The target is a DUF1292 domain-containing protein from Paenibacillus: MIAYGGTELKELRFERMEARIEPRDEQWIDVEVRFRLADGSVPPEGFEELSALLICTHDGEIFDIVPQDEGRDCEFRFTESEKQQLRSFYEREVRHRIG

The starting antibody Fv, with its heavy chain (HC) and light chain (LC) each numbered sequentially: VH: EVQLVESGAEVKKPGSSVKVSCKASGYSFDSHLLHWVRQAPGQGLEWMGGIVLIIGKTYYAQKFQGRVTITADESTSTAYMELSSLRSEDTAVYYCARLIVRKHYPSTVWGQGTTVTVSS VL: QSALTQPASVSGSLGQSVTISCTGTSSDVGGLVSVSWYQQHPGKAPNLMIYETNRISGVSNRFSGSKSGNTASLTISGLQAEDEADYYCSSLSRSLLWVFGGGTKLTVL

In silico complex, binder last:
């Protein structure tokens, strides 16, 4: 994860990913992904409950992948490696469950 | 915070092409939809196309299909719009714009605009 | 193609209210999915005011958005001189096609 305005990079490894699909409106579907952190990775200091939000269209395309703390937006972003773990999980386990 | 900076004004001849760049700063480039919107003098806003950066998928308005090409270079945080076979009616200000659709922070960010003048 | 139809101009006196309409022409392309309202002052880029029916952070509560059927409305109450601008509705389709209305010039008398 990378903090807004920060340059230091800590790569996270996700395991045991689980998704909750929640339609937002006619345009967007929210896919909340919860997980455990693997390989000794730890979230940035001050996080209570790290999760991921995948913002998707109703045909299953990913519009964005963002981190959340206790289900709220935060001033961090995922690295490309972290996004790729979440995208791979979504395509494998989640996308077929959308429309 | 996100800022979009576009390339400078251009004067082009009919039949040529123009390529406008849009450089993102502030950590926004790798997510969301990046749009290109133009506005001819005294006219309304016209959407040309966009790219969903996380998947690299492009979308084009039917009017511009076949004339416009949108690309992105993540290593430089820069998107490009190329419009070919220019005509005088393509004289306009060209904006790049970024749409952020988070649960709590929907927003747009616009570039300063690039003036393209097509004249013989 | 679908267009979003707006009146070309509206006017109101200081302190009054005005409403700008936005009507879609097709449910597949120009229908009102993810309707937004933008304000544009001369020489500047557009500024997002309303996303769906929600005001963007920092936008005065004098601005409100509503939607009924195939028509969205922007209402500006307590008109002030700085409200004089061009106003655009937009719709983002389920296929991520973005459409703008023709724009409405608001004149404050």

All structures and effects on binding here are computed rather than measured, and may be mistaken.

## Trial 1: HC I54

HC I54 lies against target I62 and I65 and has a backbone hydrogen bond with R87. What does a negative charge, HC I54→E, do here?

The ranking hardly moves, and the start remains the working design. Glutamate touches target F63 and I65 and forms salt bridges with K83 and R87, which may offset the hydrophobic contact it gives up.

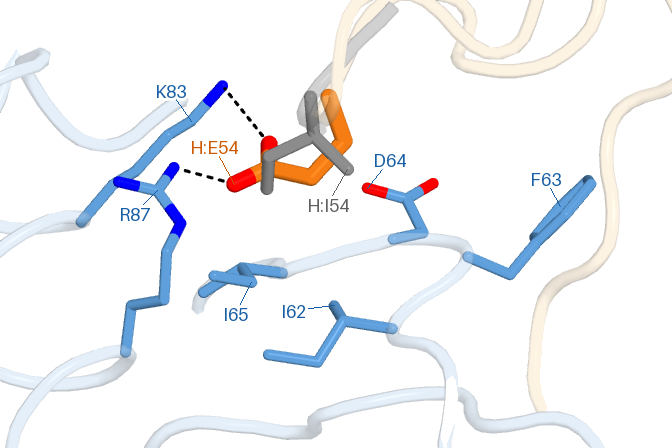
HC I54→E, with the old side chain gray, the new one orange, and target residues including I65, K83 and R87 blue. Only one of the repeated predictions is pictured each time, with dashes for its possible hydrogen bonds; some don't hold up in repeat predictions, and the text doesn't count them.

## Trial 2: HC Y27 and D30

HC Y27 rests on target Y4 and G5, while HC D30 pairs with target R77. How do HC Y27→W and D30→A fare together?

They underperform in silico and are dropped. Neither new residue can be placed reliably, so contacts cannot explain the result.

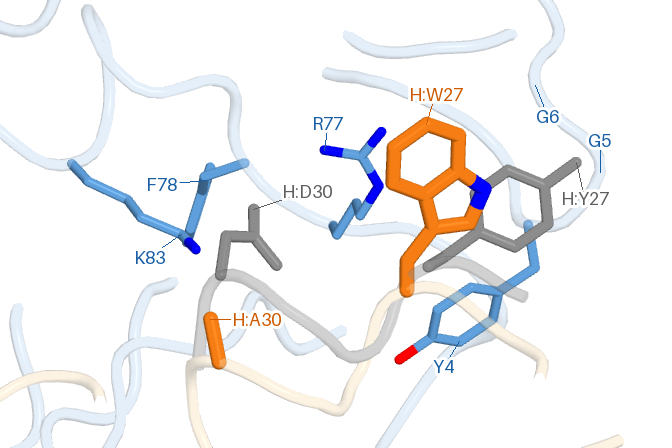
HC Y27→W and D30→A near target Y4, G5 and R77.

## Trial 3: HC L99 and T108

In CDR-H3, HC L99 only grazes target F63, and HC T108 has no lasting contact. What follows from HC L99→F with T108→E?

The modelled interface improves, and both enter the working design. Phenylalanine settles against target F63, while glutamate finds no steady partner. Elsewhere, HC S28 meets target R77 and HC S31 hydrogen-bonds to target K83. Contact between aromatic rings is a plausible cause, though the substitutions are not tested separately.

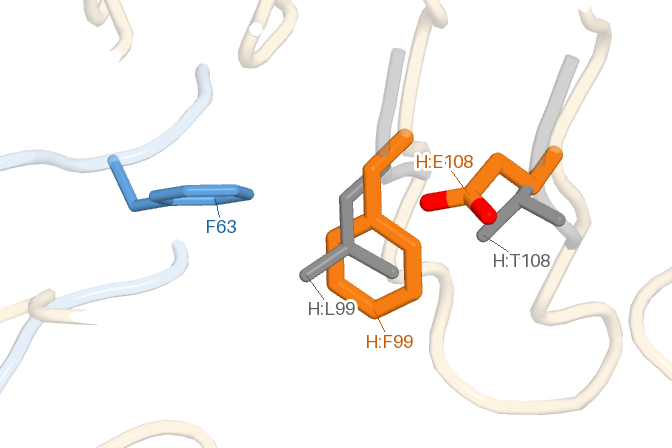
HC L99→F and T108→E, with target F63.

## Trial 4: HC G26 and I55

HC G26 brushes target G5, and HC I55 just reaches target E61 and I62. What happens with large rings at both, HC G26→W and I55→Y?

The variant ranks lower and is set aside. Tyrosine lies against target I62 and R87, but tryptophan makes no stable contact, and HC S28 leaves target R77. Replacing a flexible glycine may strain CDR-H1, although either substitution could be responsible.

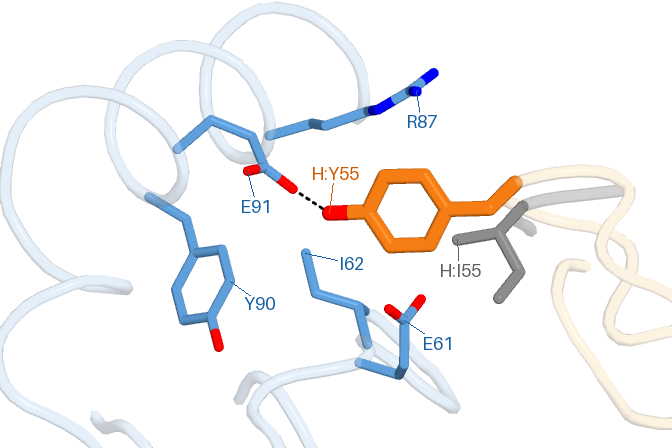
HC I55→Y beside target E61, I62 and R87.

## Trial 5: HC S28 and V101

HC S28 touches target R77, and HC V101 sits against target W28 and F63. Where do HC S28→T and V101→P leave the design?

The modelled interface deteriorates, so neither is kept. Threonine hydrogen-bonds to target R77, and proline retains the aromatic contacts. However, the backbone hydrogen bond with target R24 shifts from HC R102 to the proline, and HC Y27 loses target Y4. These rearrangements may cost more than they return.

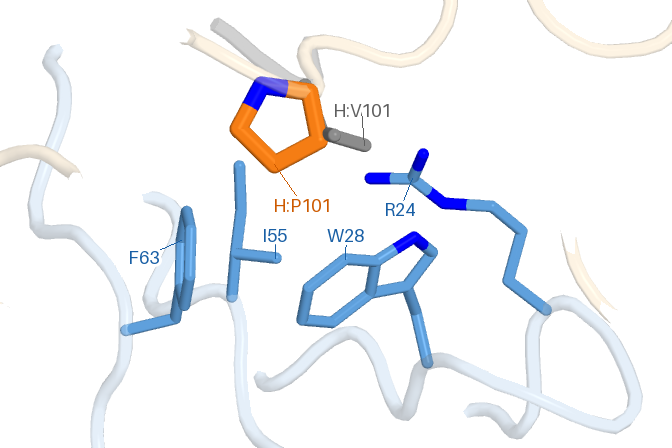
HC V101→P among target R24, W28 and F63.

## Trial 6: LC S93

LC S93, in CDR-L3, makes a backbone hydrogen bond with target Q27. How does LC S93→N compare?

It ranks about level and is not adopted. The same bond persists, probably because it depends little on the side chain.

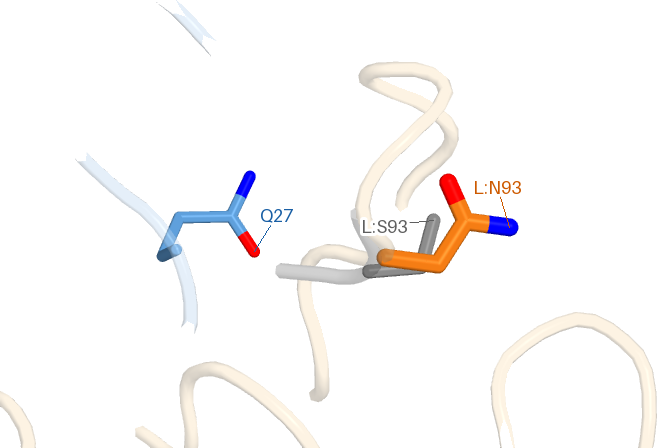
LC S93→N next to target Q27.

## Trial 7: HC V101 and LC G31

HC V101 still contacts target W28 and F63, while LC G31 has no regular partner. What comes of HC V101→M with LC G31→R?

The pair outperforms the working design in silico and is carried forward. Methionine keeps the aromatic contacts and reaches target I55 and D64, with a backbone hydrogen bond to the latter. Arginine forms a salt bridge with target E26. Fuller packing, charge pairing or both could account for the gain.

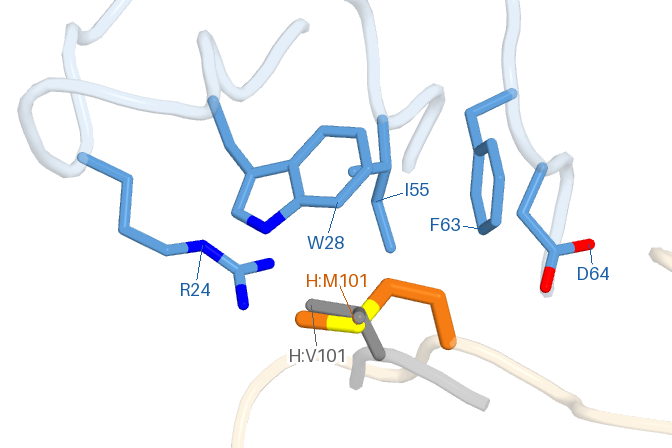
HC V101→M with target W28, I55, F63 and D64.

## Trial 8: HC I54

In CDR-H2, HC I54 now touches target I62, I65 and K83 and keeps its backbone bond with R87. What does HC I54→P do?

It ranks far lower, and isoleucine stays. Proline trades all those partners for target E80. Since glutamate is tolerated here, the likely problem is that proline's ring constrains the backbone and displaces the loop from this patch.

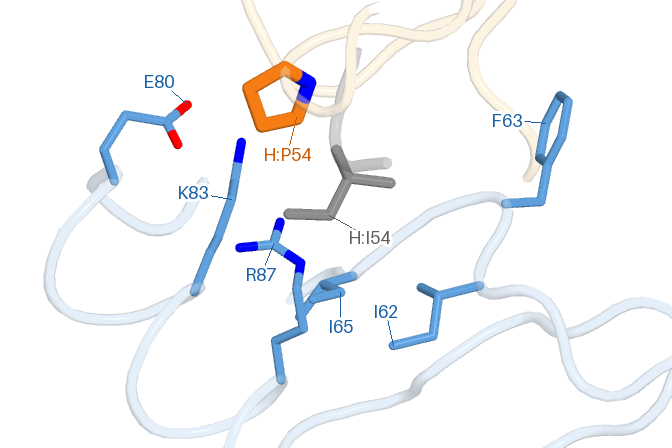
HC I54→P near target I62, I65, E80 and R87.

## Trial 9: HC H32

HC H32 leans on target D64 and hydrogen-bonds to it. What happens when HC H32→G removes the side chain?

The modelled interface improves, and glycine joins the working design. It scarcely reaches target F63 and D64, but its neighbours change partners: HC S31 now hydrogen-bonds to target D64, HC I54 touches that aspartate too, and HC D30 pairs with target K83. The extra room or flexibility may let CDR-H1 seat better.

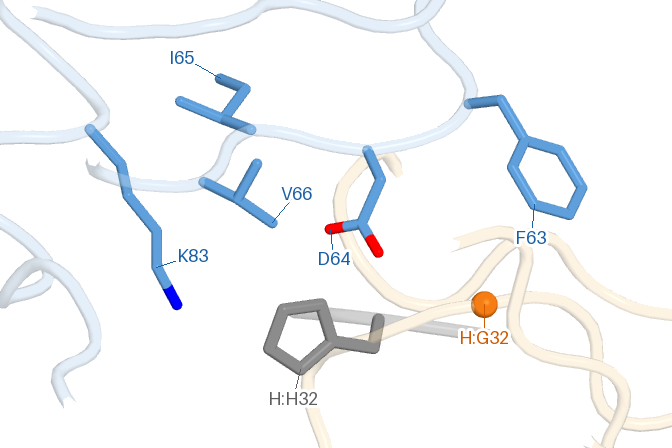
HC H32→G beside target F63, D64 and K83.

## Trial 10: HC V52

HC V52 sits against target F63. How does a much larger hydrophobic residue, HC V52→W, fare?

It underperforms in silico, so valine remains. Tryptophan reaches target W28 as well as F63, but HC L33 and F99 both lose that phenylalanine, and HC S31 loses its bond to target D64. The bulky ring seems to crowd out its neighbours.

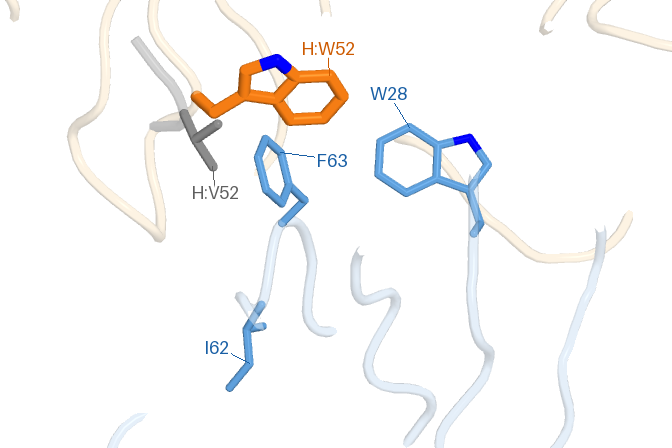
HC V52→W with target W28, I62 and F63.

## Trial 11: HC G32 and LC S34

HC G32 skims target F63 and D64, while LC S34 touches and hydrogen-bonds to target Q27. What is the effect of HC G32→Y with LC S34→H?

The modelled interface deteriorates sharply, and both are discarded. Histidine bonds to target D25 and contacts Q27 and W28, whereas tyrosine has no steady partner. Bulk at HC 32 may undo the benefit of glycine, but the histidine cannot be ruled out.

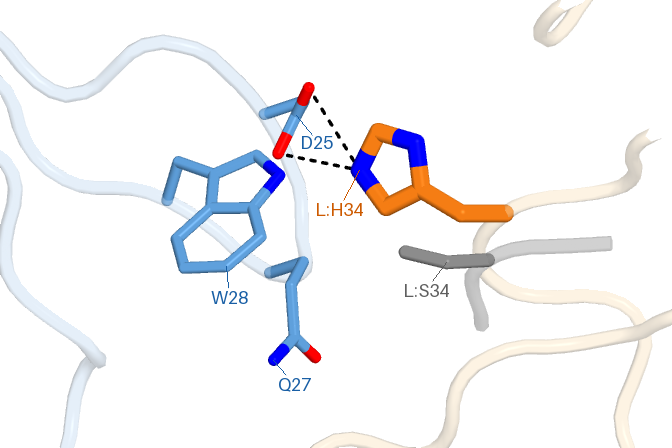
LC S34→H near target D25, Q27 and W28.

## Trial 12: HC L33

HC L33 also lies against target F63. Does making it aromatic, HC L33→Y, change the ranking?

Hardly at all, and leucine is retained. Tyrosine contacts the same target ring, which suggests that either side chain can supply the surface needed.

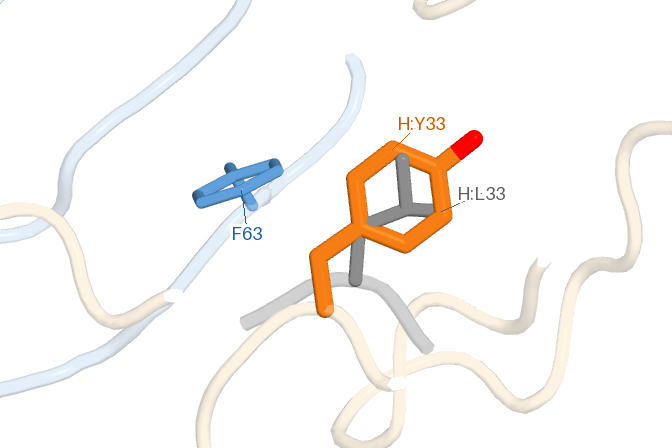
HC L33→Y beside target F63.

## Trial 13: HC I55 and LC S34

HC I55 now rests on target I62, and LC S34 still hydrogen-bonds to target Q27. What results from trimming both, with HC I55→A and LC S34→A?

Performance in silico is much the same, and the working design stands. The HC alanine only grazes target I62, and the LC alanine touches target Q27 without the hydrogen bond. Neither original side chain appears essential.

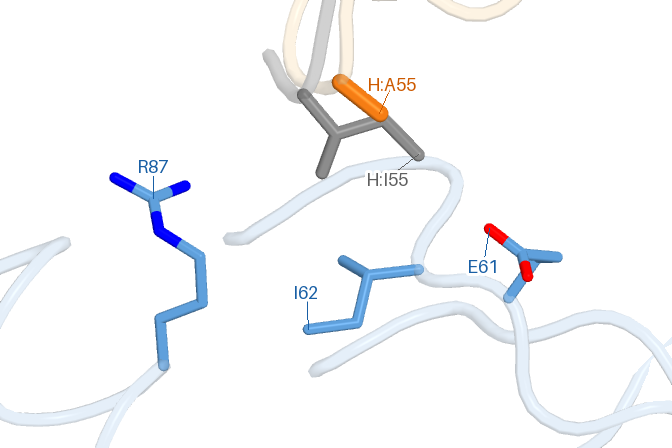
HC I55→A with target E61, I62 and R87.

## Trial 14: HC M101 and LC S93

HC M101 currently contacts target W28 and F63, and LC S93 has its backbone bond with target Q27. Where do HC M101→L and LC S93→T rank?

They come out roughly even with the working design and are not taken up. Leucine covers target W28, I55 and F63, and threonine preserves the backbone bond, so each seems to do its predecessor's job.

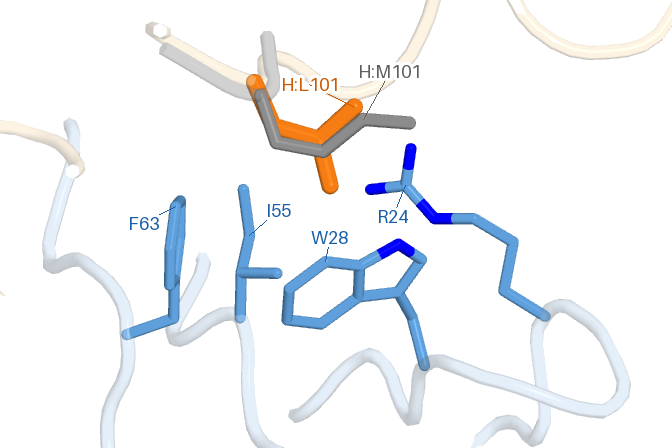
HC M101→L among target W28, I55 and F63.

## Trial 15: HC M101 and LC S93 again

From those same contacts with target W28, F63 and Q27, what about HC M101→V with LC S93→D?

The modelled interface is essentially as good, and the working design is unchanged. Valine meets both aromatic rings, and aspartate keeps the backbone bond. This hints that LC R31 matters more than methionine in trial 7, though the accompanying aspartate prevents a clean comparison.

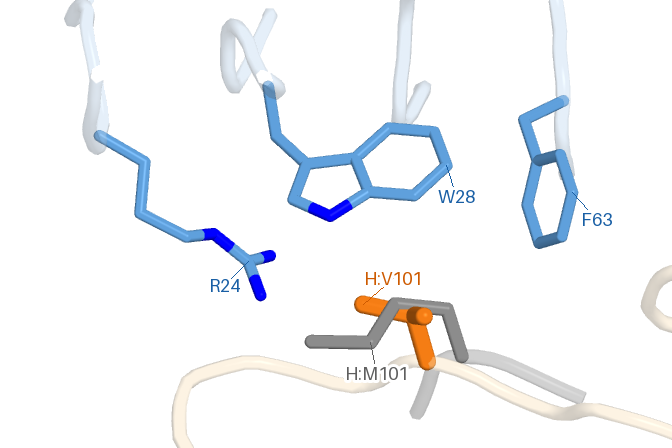
HC M101→V near target R24, W28 and F63.

## Trial 16: HC V52 and F99

HC V52 and F99 both press on target F63. How does the design respond to HC V52→L with F99→L?

It ranks lower, and neither is kept. Both leucines still touch target F63, so the contacts offer no clear explanation. A preference for an aromatic ring at HC 99 would fit trial 3, and limited room at HC 52 would fit trial 10.

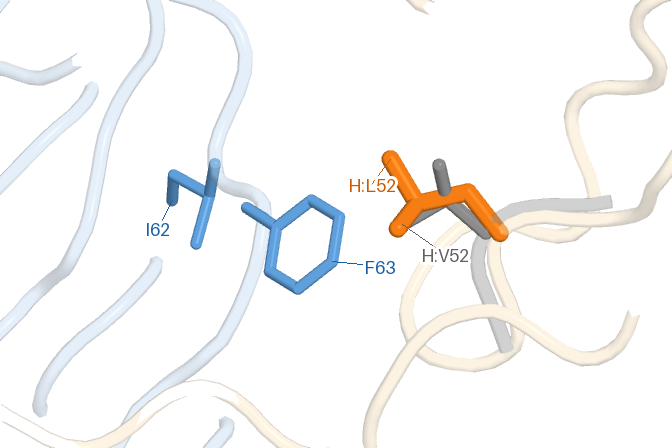
HC V52→L beside target I62 and F63.

## Trial 17: HC S31

HC S31 hydrogen-bonds to target D64. What does the long, positive side chain of HC S31→R bring?

It outperforms serine in silico and enters the working design. Arginine forms a salt bridge with target D64 and lies along both D64 and V66. HC Y27 gains contacts with target G5 and R77, although HC D30 loses its salt bridge to the latter. Matching the aspartate's charge while covering nearby hydrophobic surface probably explains the gain.

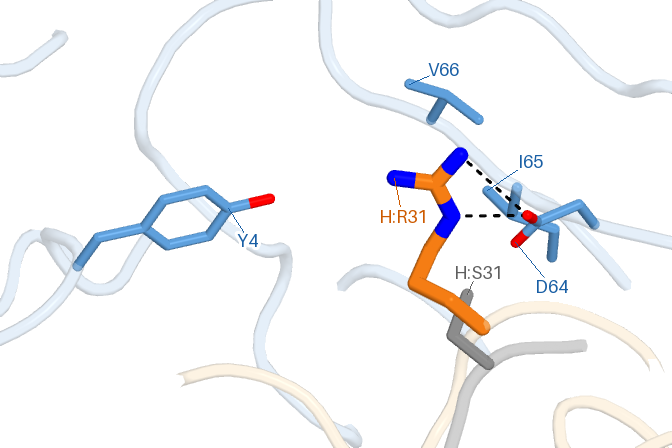
HC S31→R with target Y4, D64, I65 and V66.

## What does this target want from a binder?

The best design overall ranks far higher than the start, and carries HC S31→R, H32→G, L99→F, V101→M and T108→E, with LC G31→R: VH: EVQLVESGAEVKKPGSSVKVSCKASGYSFDRGLLHWVRQAPGQGLEWMGGIVLIIGKTYYAQKFQGRVTITADESTSTAYMELSSLRSEDTAVYYCARFIMRKHYPSEVWGQGTTVTVSS VL: QSALTQPASVSGSLGQSVTISCTGTSSDVGRLVSVSWYQQHPGKAPNLMIYETNRISGVSNRFSGSKSGNTASLTISGLQAEDEADYYCSSLSRSLLWVFGGGTKLTVL

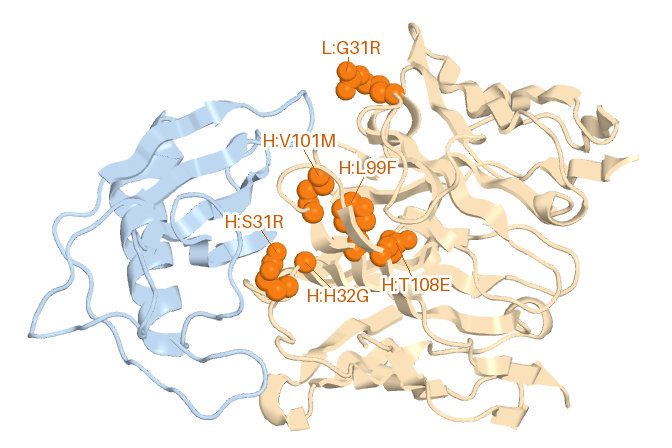
The final complex, with the target pale blue, the binder pale orange and side chains that differ from the start as orange spheres.

The predictions favor a hydrophobic cluster around target F63 and W28, built from HC L33, V52, F99 and M101 with LC L92 and L96. They lean toward a small side chain at HC 52 and, less certainly, an aromatic one at HC 99. Leucine or tyrosine serves at HC 33, and methionine, leucine or valine at HC 101.

Around that core, they favor complementary charge: arginine at HC 31 facing target D64, with glycine beside it at HC 32, and probably arginine at LC 31 facing target E26. HC 54 accepts isoleucine or glutamate near target I65, K83 and R87. LC 93 makes a backbone contact and tolerates several small polar residues.

For predicted binding, the clearest things to avoid are proline at HC 54 and tryptophan at HC 52. Added aromatic bulk at HC 26, 27, 32 or 55, proline at HC 101 and histidine at LC 34 are also suspect, though each is tested only alongside another substitution.